Fitting a minibinder to a SprT-like domain

The site on this SprT-like domain-containing protein posed a mixed chemical problem: it combined greasy helical surfaces, basic side chains and a strand with exposed backbone groups. A 92-residue minibinder had to cover the hydrocarbon while satisfying any polar groups it buried.

Target sequence: MPQPHKIQFSVIDSNEVMGYFHTEPMRIEIDKMCNSFLKIFETMMHECIHVYLYKANHSDFDQHNAKFDRLAKRICDIYNFNLEEF

Starting binder: DEKVKEFRRKMAEIMSEVDEILESGNNNKEELKSAFVKILKVVFKYLAAFDDDDDDDDFDDLDVDFGDLGDIDFSEIFKRFKKAYKEARKNQ

Computed backbone of the complex, before any changes:
Amino acid sequence: MPQPHKIQFSVIDSNEVMGYFHTEPMRIEIDKMCNSFLKIFETMMHECIHVYLYKANHSDFDQHNAKFDRLAKRICDIYNFNLEEF
Amino acid sequence: DEKVKEFRRKMAEIMSEVDEILESGNNNKEELKSAFVKILKVVFKYLAAFDDDDDDDDFDDLDVDFGDLGDIDFSEIFKRFKKAYKEARKNQ
């Protein structure tokens, strides 16, 4: 079955970043500092943009490229997030 | 924007499911994990729609592996998620 959408999810205790997306294998890490709904939701949405860019074959998927910024702005407008902190 | 309204509607449906799971008062880790996967699928579907570049990445068959989570407290995470979402909905 050609199902390439396997993503691992884990909670970590790094105290450095709110979230992180890794490839090979694809996994999203959420830091324990995320202890409010808005921060957990924000961080999850942020990392999902990286996943989307990776699956869309952007070589700079792990950076805040122009497409990332455009998608991030759209998400922040929908949920009234602070784009500077996103 | 019609896509934004649909996104919000789909998220509200999932939050209602989470409410039912949490109100049941049992240890429904698998149901909570399933709800989290549904949230991810909705997010990916509408990221593609927001981009106006609808490629072939359909995440309807998303497989999330929670094996590295250790002792994650999904109920506490979803309690906070639900509480804040209800506050946002109350304010319209």

All structures and binding effects described here came from computation, not from experiment. Each mutant was built on the current lead, initially the starting binder, and compared with it.

1. Binding-wise, the F7Y+F50D+D65P mutant was predicted to be impaired, and it was dropped. It had no reliable pose. Binder F7 had packed against target I78 and Y79, and F50 against target R74 and I78. Binder D65 had paired its backbone with target I7 and F9. Proline lacks the amide hydrogen for such pairing, and aspartate suits greasy surfaces poorly, so either could have been responsible.

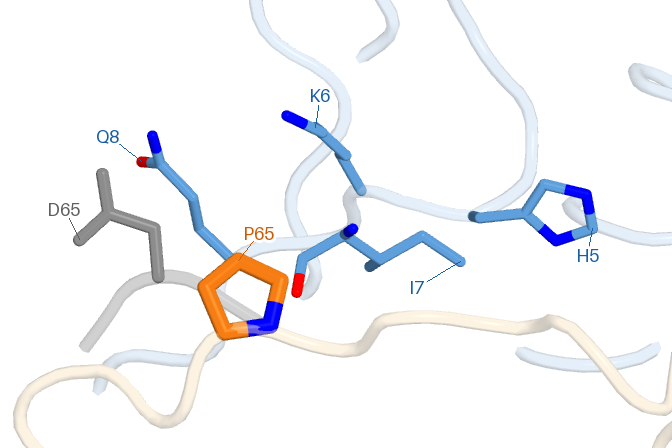
D65P beside target H5, K6, I7 and Q8, with the old side chain gray, the new one orange and target residues blue. In every panel, a dashed line is a polar contact in that particular model; the description keeps to bonds found in a majority of the models.

2. Next came R80A+F81W, which improved predicted binding and became the current lead. In the binder's fourth helix, R80 had only grazed target N35 and F37, whereas A80 packed against F37. Binder W81 kept the phenylalanine's contact with target F41 but not with F37. A small side chain beside a broad ring may have fitted this aromatic patch better.

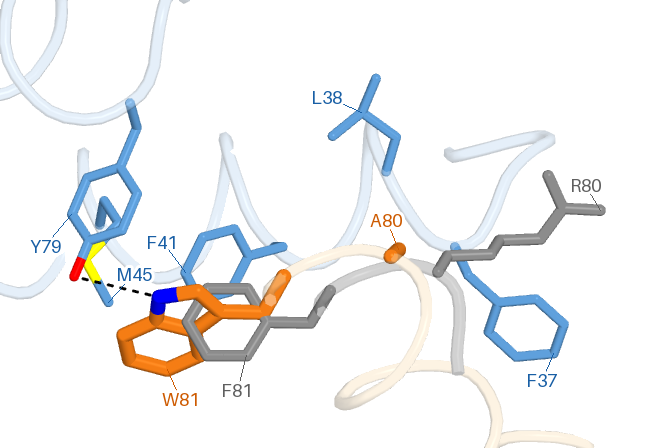
R80A+F81W near target F37, L38 and F41, with the old binder laid onto the new pose.

3. The F7V+D61N+E87Q change was computed to be neutral for binding and was not kept. Binder V7 lost target Y79 and scarcely reached I78, while N61 added a backbone hydrogen bond to target H5. Binder position 87 made no lasting contact either way. Backbone bonds to target F9 and V11 disappeared, but binder M11 picked up target Y79, so gains and losses may have cancelled.

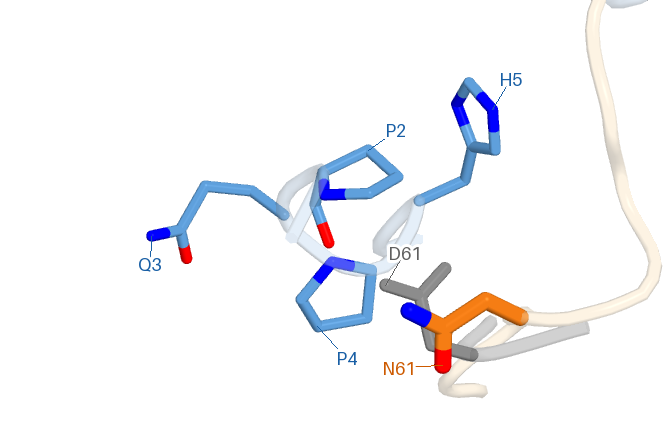
D61N beside target P4 and H5.

4. With L62V+D68N applied, predicted binding was reduced, and the lead stood. Binder loop residue L62 had rested on target H5 and I7, which the shorter valine hardly reached. Binder N68 preserved the backbone bond to target V11, making the lost packing the likelier cause.

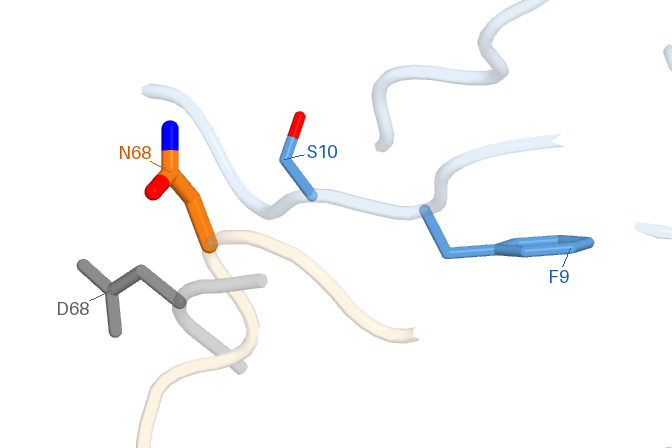
D68N beside target F9 and S10.

5. The D51H+D68M mutant looked like a large step backward in predicted binding and was discarded. Its placement was uncertain. Binder D51, in the second helix, had hydrogen-bonded to target Y52 and formed salt bridges with K67 and R70, which histidine could not replace. Binder D68 had bonded through its backbone, so losing the charge at 51 was the more obvious suspect.

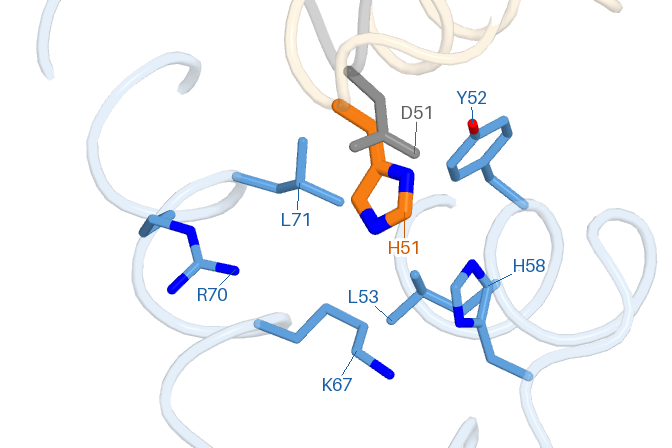
D51H among target Y52, K67 and R70.

6. Change: R8D+F44A+D58E. Predicted hold on the target: much looser, so the lead stayed. No dependable pose emerged. Binder F44 had covered target I7, C48 and V51, and alanine probably left a hollow there. Binder R8 had only brushed target I78, and D58 had contacted target H5, but their substitutions could also have contributed.

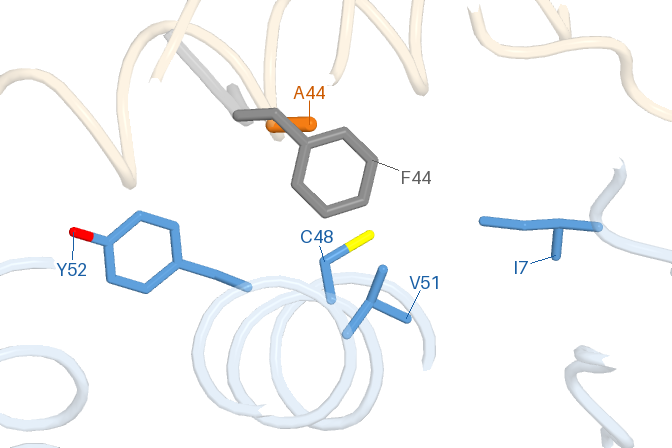
F44A facing target I7, C48, V51 and Y52.

7. In binding terms, F59Y+V64A+L69I was predicted to be severely impaired and was set aside. Binder F59 had lain against target H5 and K55, V64 had skimmed target I7 and F9, and L69 had packed on F9. These modest changes all bordered the target's strand region, but without a trustworthy pose the contacts could not explain so large a loss.

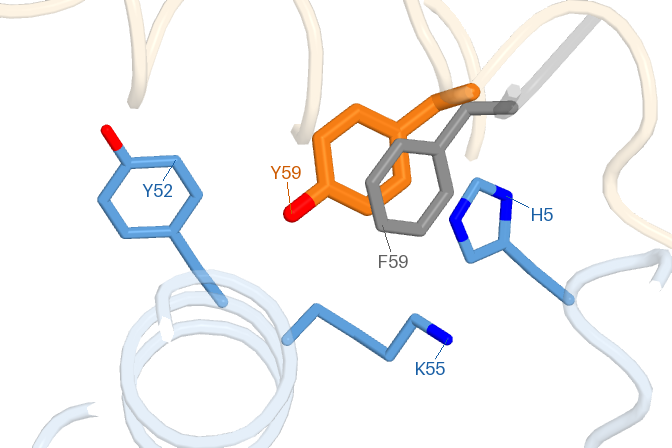
F59Y near target H5, Y52 and K55.

8. L62M+L69Y+E76S tended to worsen modelled binding and was not retained. Binder M62 kept target I7 but lost H5, and Y69 moved from target F9 to S10 and V11. Binder S76 gained target F37, while D68 and I72 lost their contacts with target V11. The bulky tyrosine may have disturbed the loop's fit along the strand.

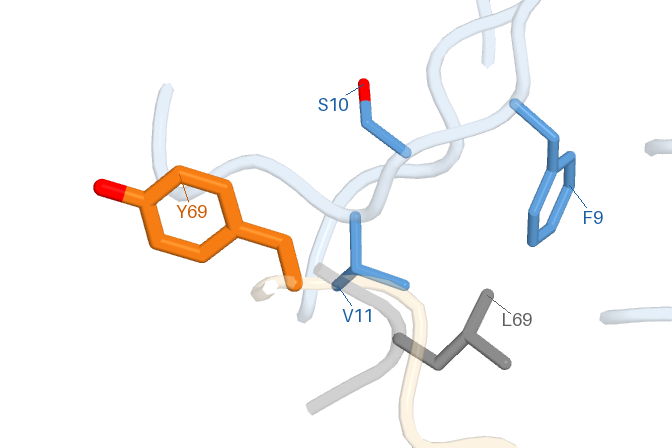
L69Y beside target F9, S10 and V11.

9. The F36Y+D63N+A88S change hurt predicted binding badly and was abandoned. The binder could not be placed with confidence. Its F36 had packed on target M44, A88 on target Y79, and D63 had paired with the backbone of target H5 and I7. Asparagine could in principle keep that pairing, so new hydroxyls at packed positions were a plausible cause.

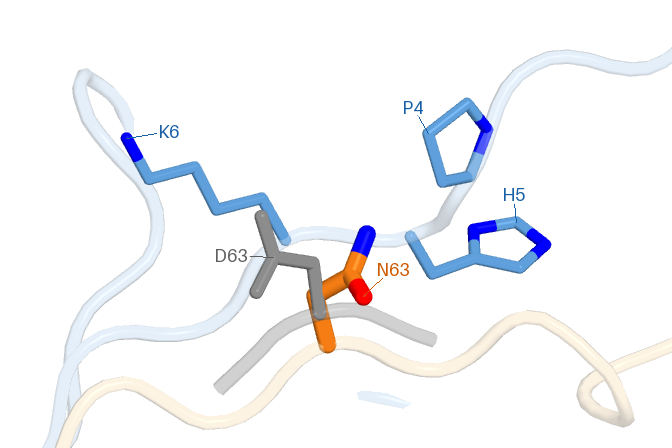
D63N beside target P4, H5 and K6.

10. With M11Q+A84S applied, predicted binding was enhanced, and this mutant became the current lead. Binder M11 and A84 had made only glancing contact with target Y79 and L38, respectively. Now Q11 hydrogen-bonded to target Y79, while S84 packed against it and bonded to its backbone. Satisfying that tyrosine from both the first and fourth helices apparently outweighed lost backbone bonds to target F9 and V11.

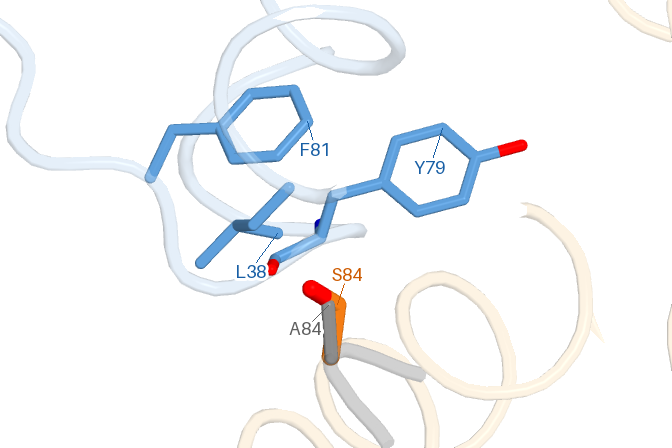
A84S near target L38, Y79 and F81.

11. The F36L+F44L+D63E mutant looked like an improvement in the predictions and took over as lead. In the second helix, binder L36 kept target M44 but released F41, and L44 kept target C48, V51 and Y52 but released I7. Binder E63 retained the strand pairing and also reached target P4. Binder D53 gained a hydrogen bond to target Y52, although D51 lost its salt bridge to target K67. Leucine seemed to supply enough bulk at 44, where alanine may not have.

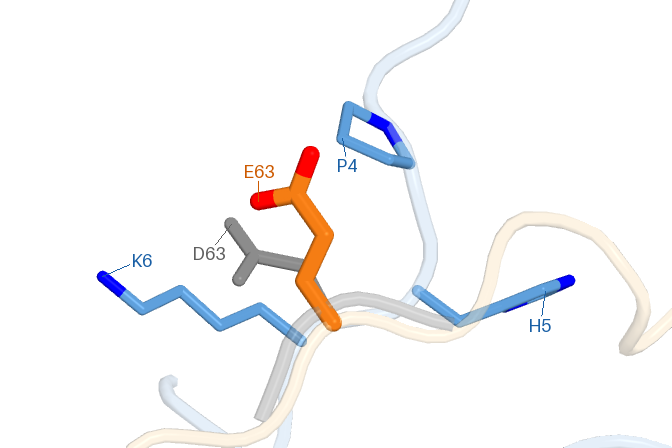
D63E beside target P4, H5 and K6.

12. Change: W81Y+Y85F+A88G. Expected hold on the target: looser, leaving the lead in place. Binder Y81 still contacted target F41 and Y79, but F85 lost Y79 and only brushed target I78. Binder G88 gave up alanine's packing on target I78, Y79 and N80. Together, the substitutions probably thinned the fourth helix's coverage.

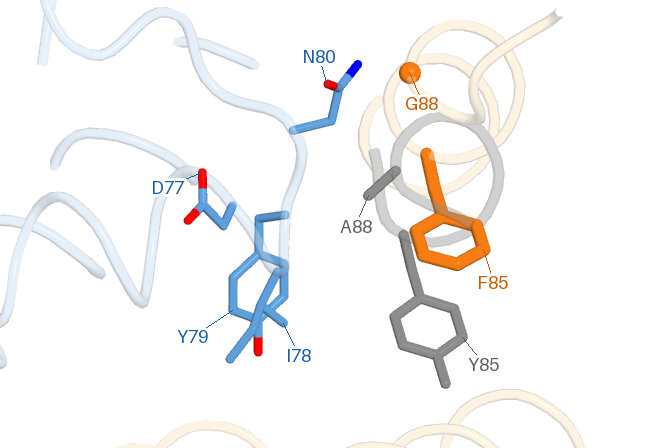
Y85F+A88G near target D77, I78, Y79 and N80.

13. For binding, D53R+L69R was computed to be a setback, and it went no further. Binder R53 packed on target Y52 and A56 but lost aspartate's hydrogen bond to Y52. Binder L69 had nestled among target F9, V11, I30 and M44, whereas arginine only bonded to the backbone of V11. A charged side chain presumably could not fill that hydrophobic pocket.

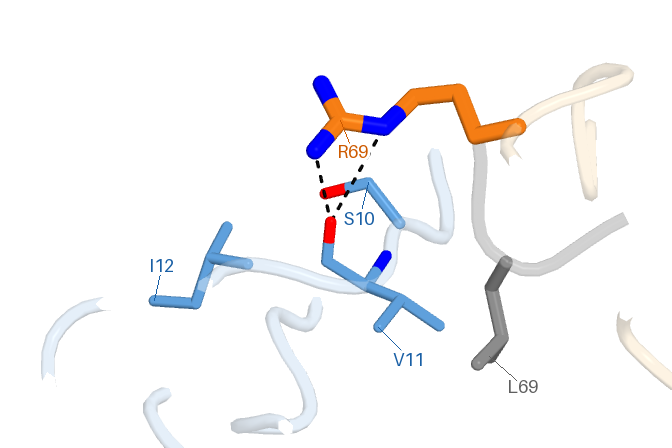
L69R near target S10, V11 and I12, with the old binder laid onto the new pose.

14. L69F+W81Y tended to weaken predicted binding and was passed over. Binder F69 contacted target F9, S10, V11 and I30 but no longer M44, and binder I77 lost target I40. Binder Y81 kept tryptophan's partners. The pocket may have preferred leucine's shape, or the smaller ring at 81 may have packed less well.

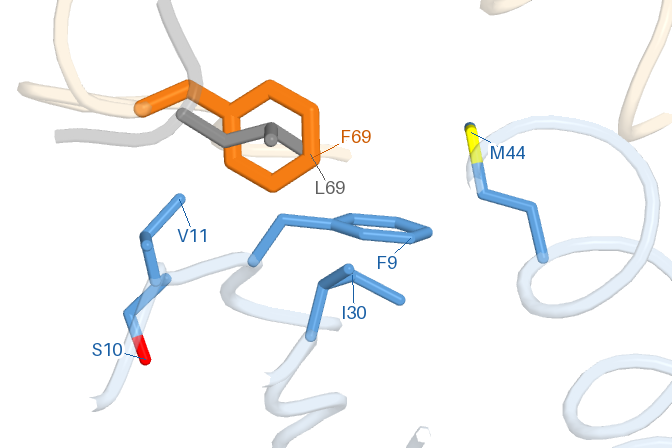
L69F among target F9, S10, V11, I30 and M44.

15. The L47Y+F50V+A88G change helped modelled binding and gave a new lead. In the second helix, binder Y47 kept leucine's contacts with target I49, Y52, L71 and I75, added C48, and hydrogen-bonded to the backbone of target M45. Binder V50 still packed on target L71 and R74, while G88 made only faint contacts. Binder D51 regained target K67, and W81 and S84 bonded to target Y79. Tyrosine plausibly both filled the groove and satisfied a polar group there, though its effect was not isolated.

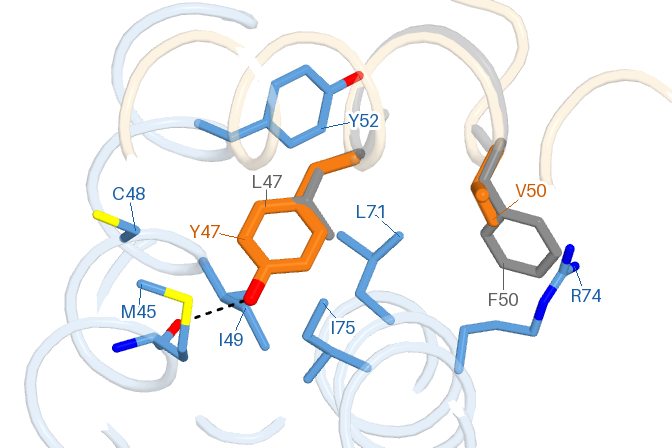
L47Y+F50V against target M45, C48, Y52, L71 and R74.

16. With D1Y+L40A+L62E applied, predicted binding was sharply reduced, and the lead was unchanged. No credible pose was found. Binder D1 had formed a salt bridge with target R74, L40 had packed on target F9, and L62 on target H5 and I7. Removing an ion pair, shrinking a packed side chain and placing charge against hydrocarbon could each have been costly.

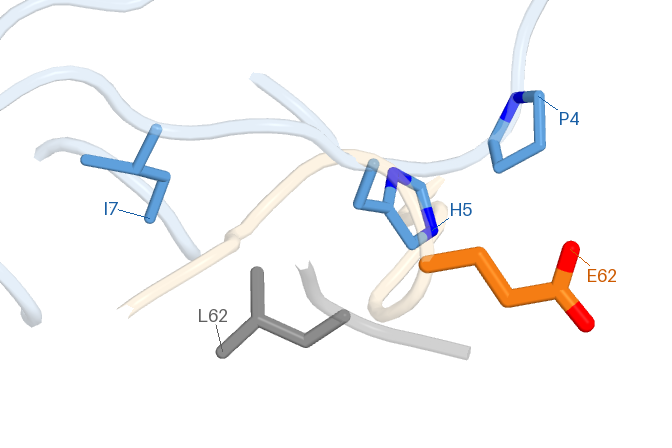
L62E near target P4, H5 and I7, with the mutant laid onto the earlier design's pose.

17. The V64I+W81Y mutant looked like a step backward in computed binding and was not adopted. Binder I64 packed on target F9 as valine had. Binder Y81 kept its packing but lacked tryptophan's hydrogen bond to target Y79, and binder D58 lost its bond to target H5. Every mutant containing W81Y so far had fared worse, suggesting that the larger indole fitted better.

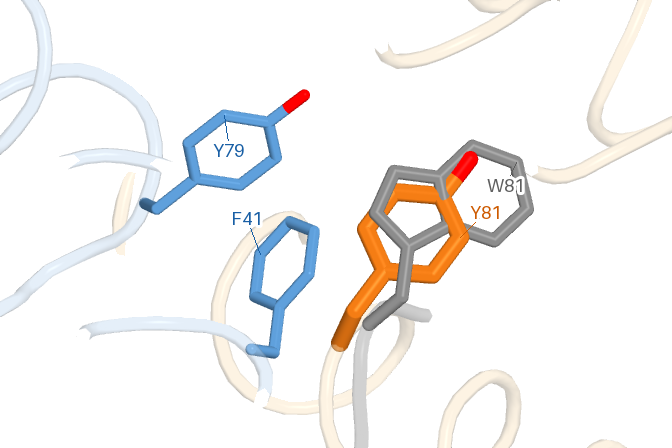
W81Y between target F41 and Y79.

18. Change: Y46V+E76A. Predicted hold on the target: far looser, so the mutant was rejected. Binder Y46 had hydrogen-bonded to target R74 and packed on R74 and I78, whereas valine reached only target I75. Binder A76 lost target F37. The pose shifted, and binder L44 and A48 came off target Y52, suggesting that Y46 had helped seat the second helix.

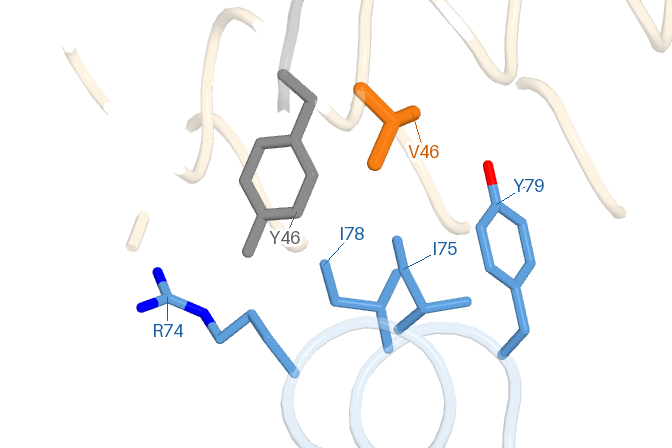
Y46V near target R74, I75, I78 and Y79.

19. Binding-wise, Y47L+W81Y+Y85F was predicted to be impaired, and the lead remained. Binder L47 lost target C48 and the bond to the M45 backbone. Binder Y81 and S84 lacked the bonds to target Y79, while F85 packed as tyrosine had. The missing hydrogen bonds offered a reasonable explanation.

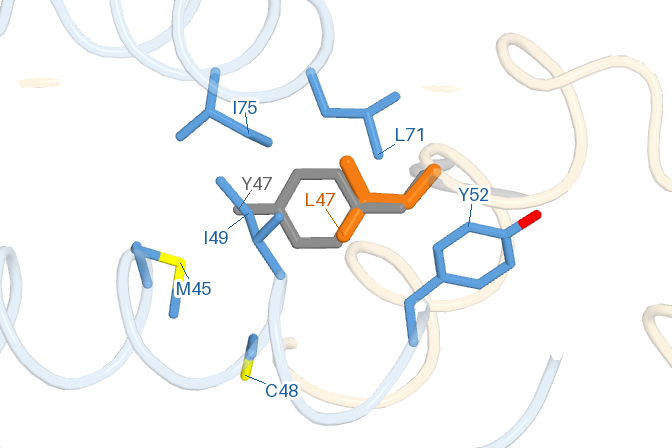
Y47L among target M45, C48, I49, Y52, L71 and I75.

The best design was mutant 15, carrying M11Q+F36L+F44L+L47Y+F50V+D63E+R80A+F81W+A84S+A88G. Its interface was confidently modelled, and it was predicted to bind far better than the starting binder.

Final binder: DEKVKEFRRKQAEIMSEVDEILESGNNNKEELKSALVKILKVVLKYYAAVDDDDDDDDFDDLEVDFGDLGDIDFSEIFKAWKKSYKEGRKNQ

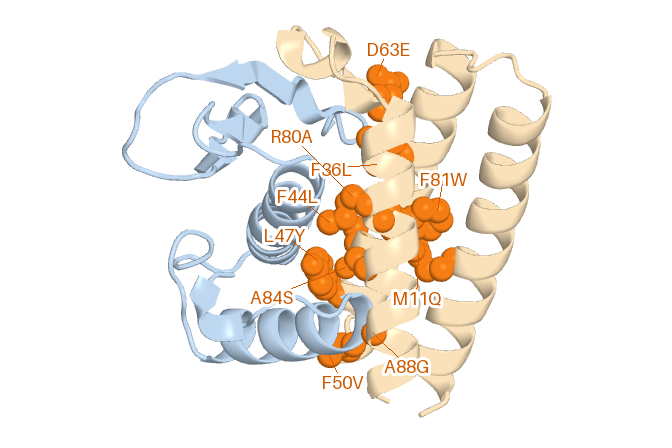
The final complex, with the target pale blue, the binder pale orange and side chains that differ from the start as orange spheres.

Substitutions always came in groups, so the preferences at individual positions remained inferences. In the binder's second helix, the predictions favored medium-sized hydrophobes at 36, 40, 44 and 50, with Y47 in the groove and Y46 against target R74 and I78. They favored acids at binder 1, 51 and 53, facing target R74, K67 and Y52, respectively.

Along the target's strand, they favored backbone pairing through binder 63 and 65, flanked by leucines at 62 and 69. Around target F37, F41 and Y79, they favored a small residue at binder 80, tryptophan at 81, and hydrogen-bonding Q11 and S84. They argued against proline in the pairing strand, charges on hydrophobic patches, and cutting the second helix's packed side chains down to alanine.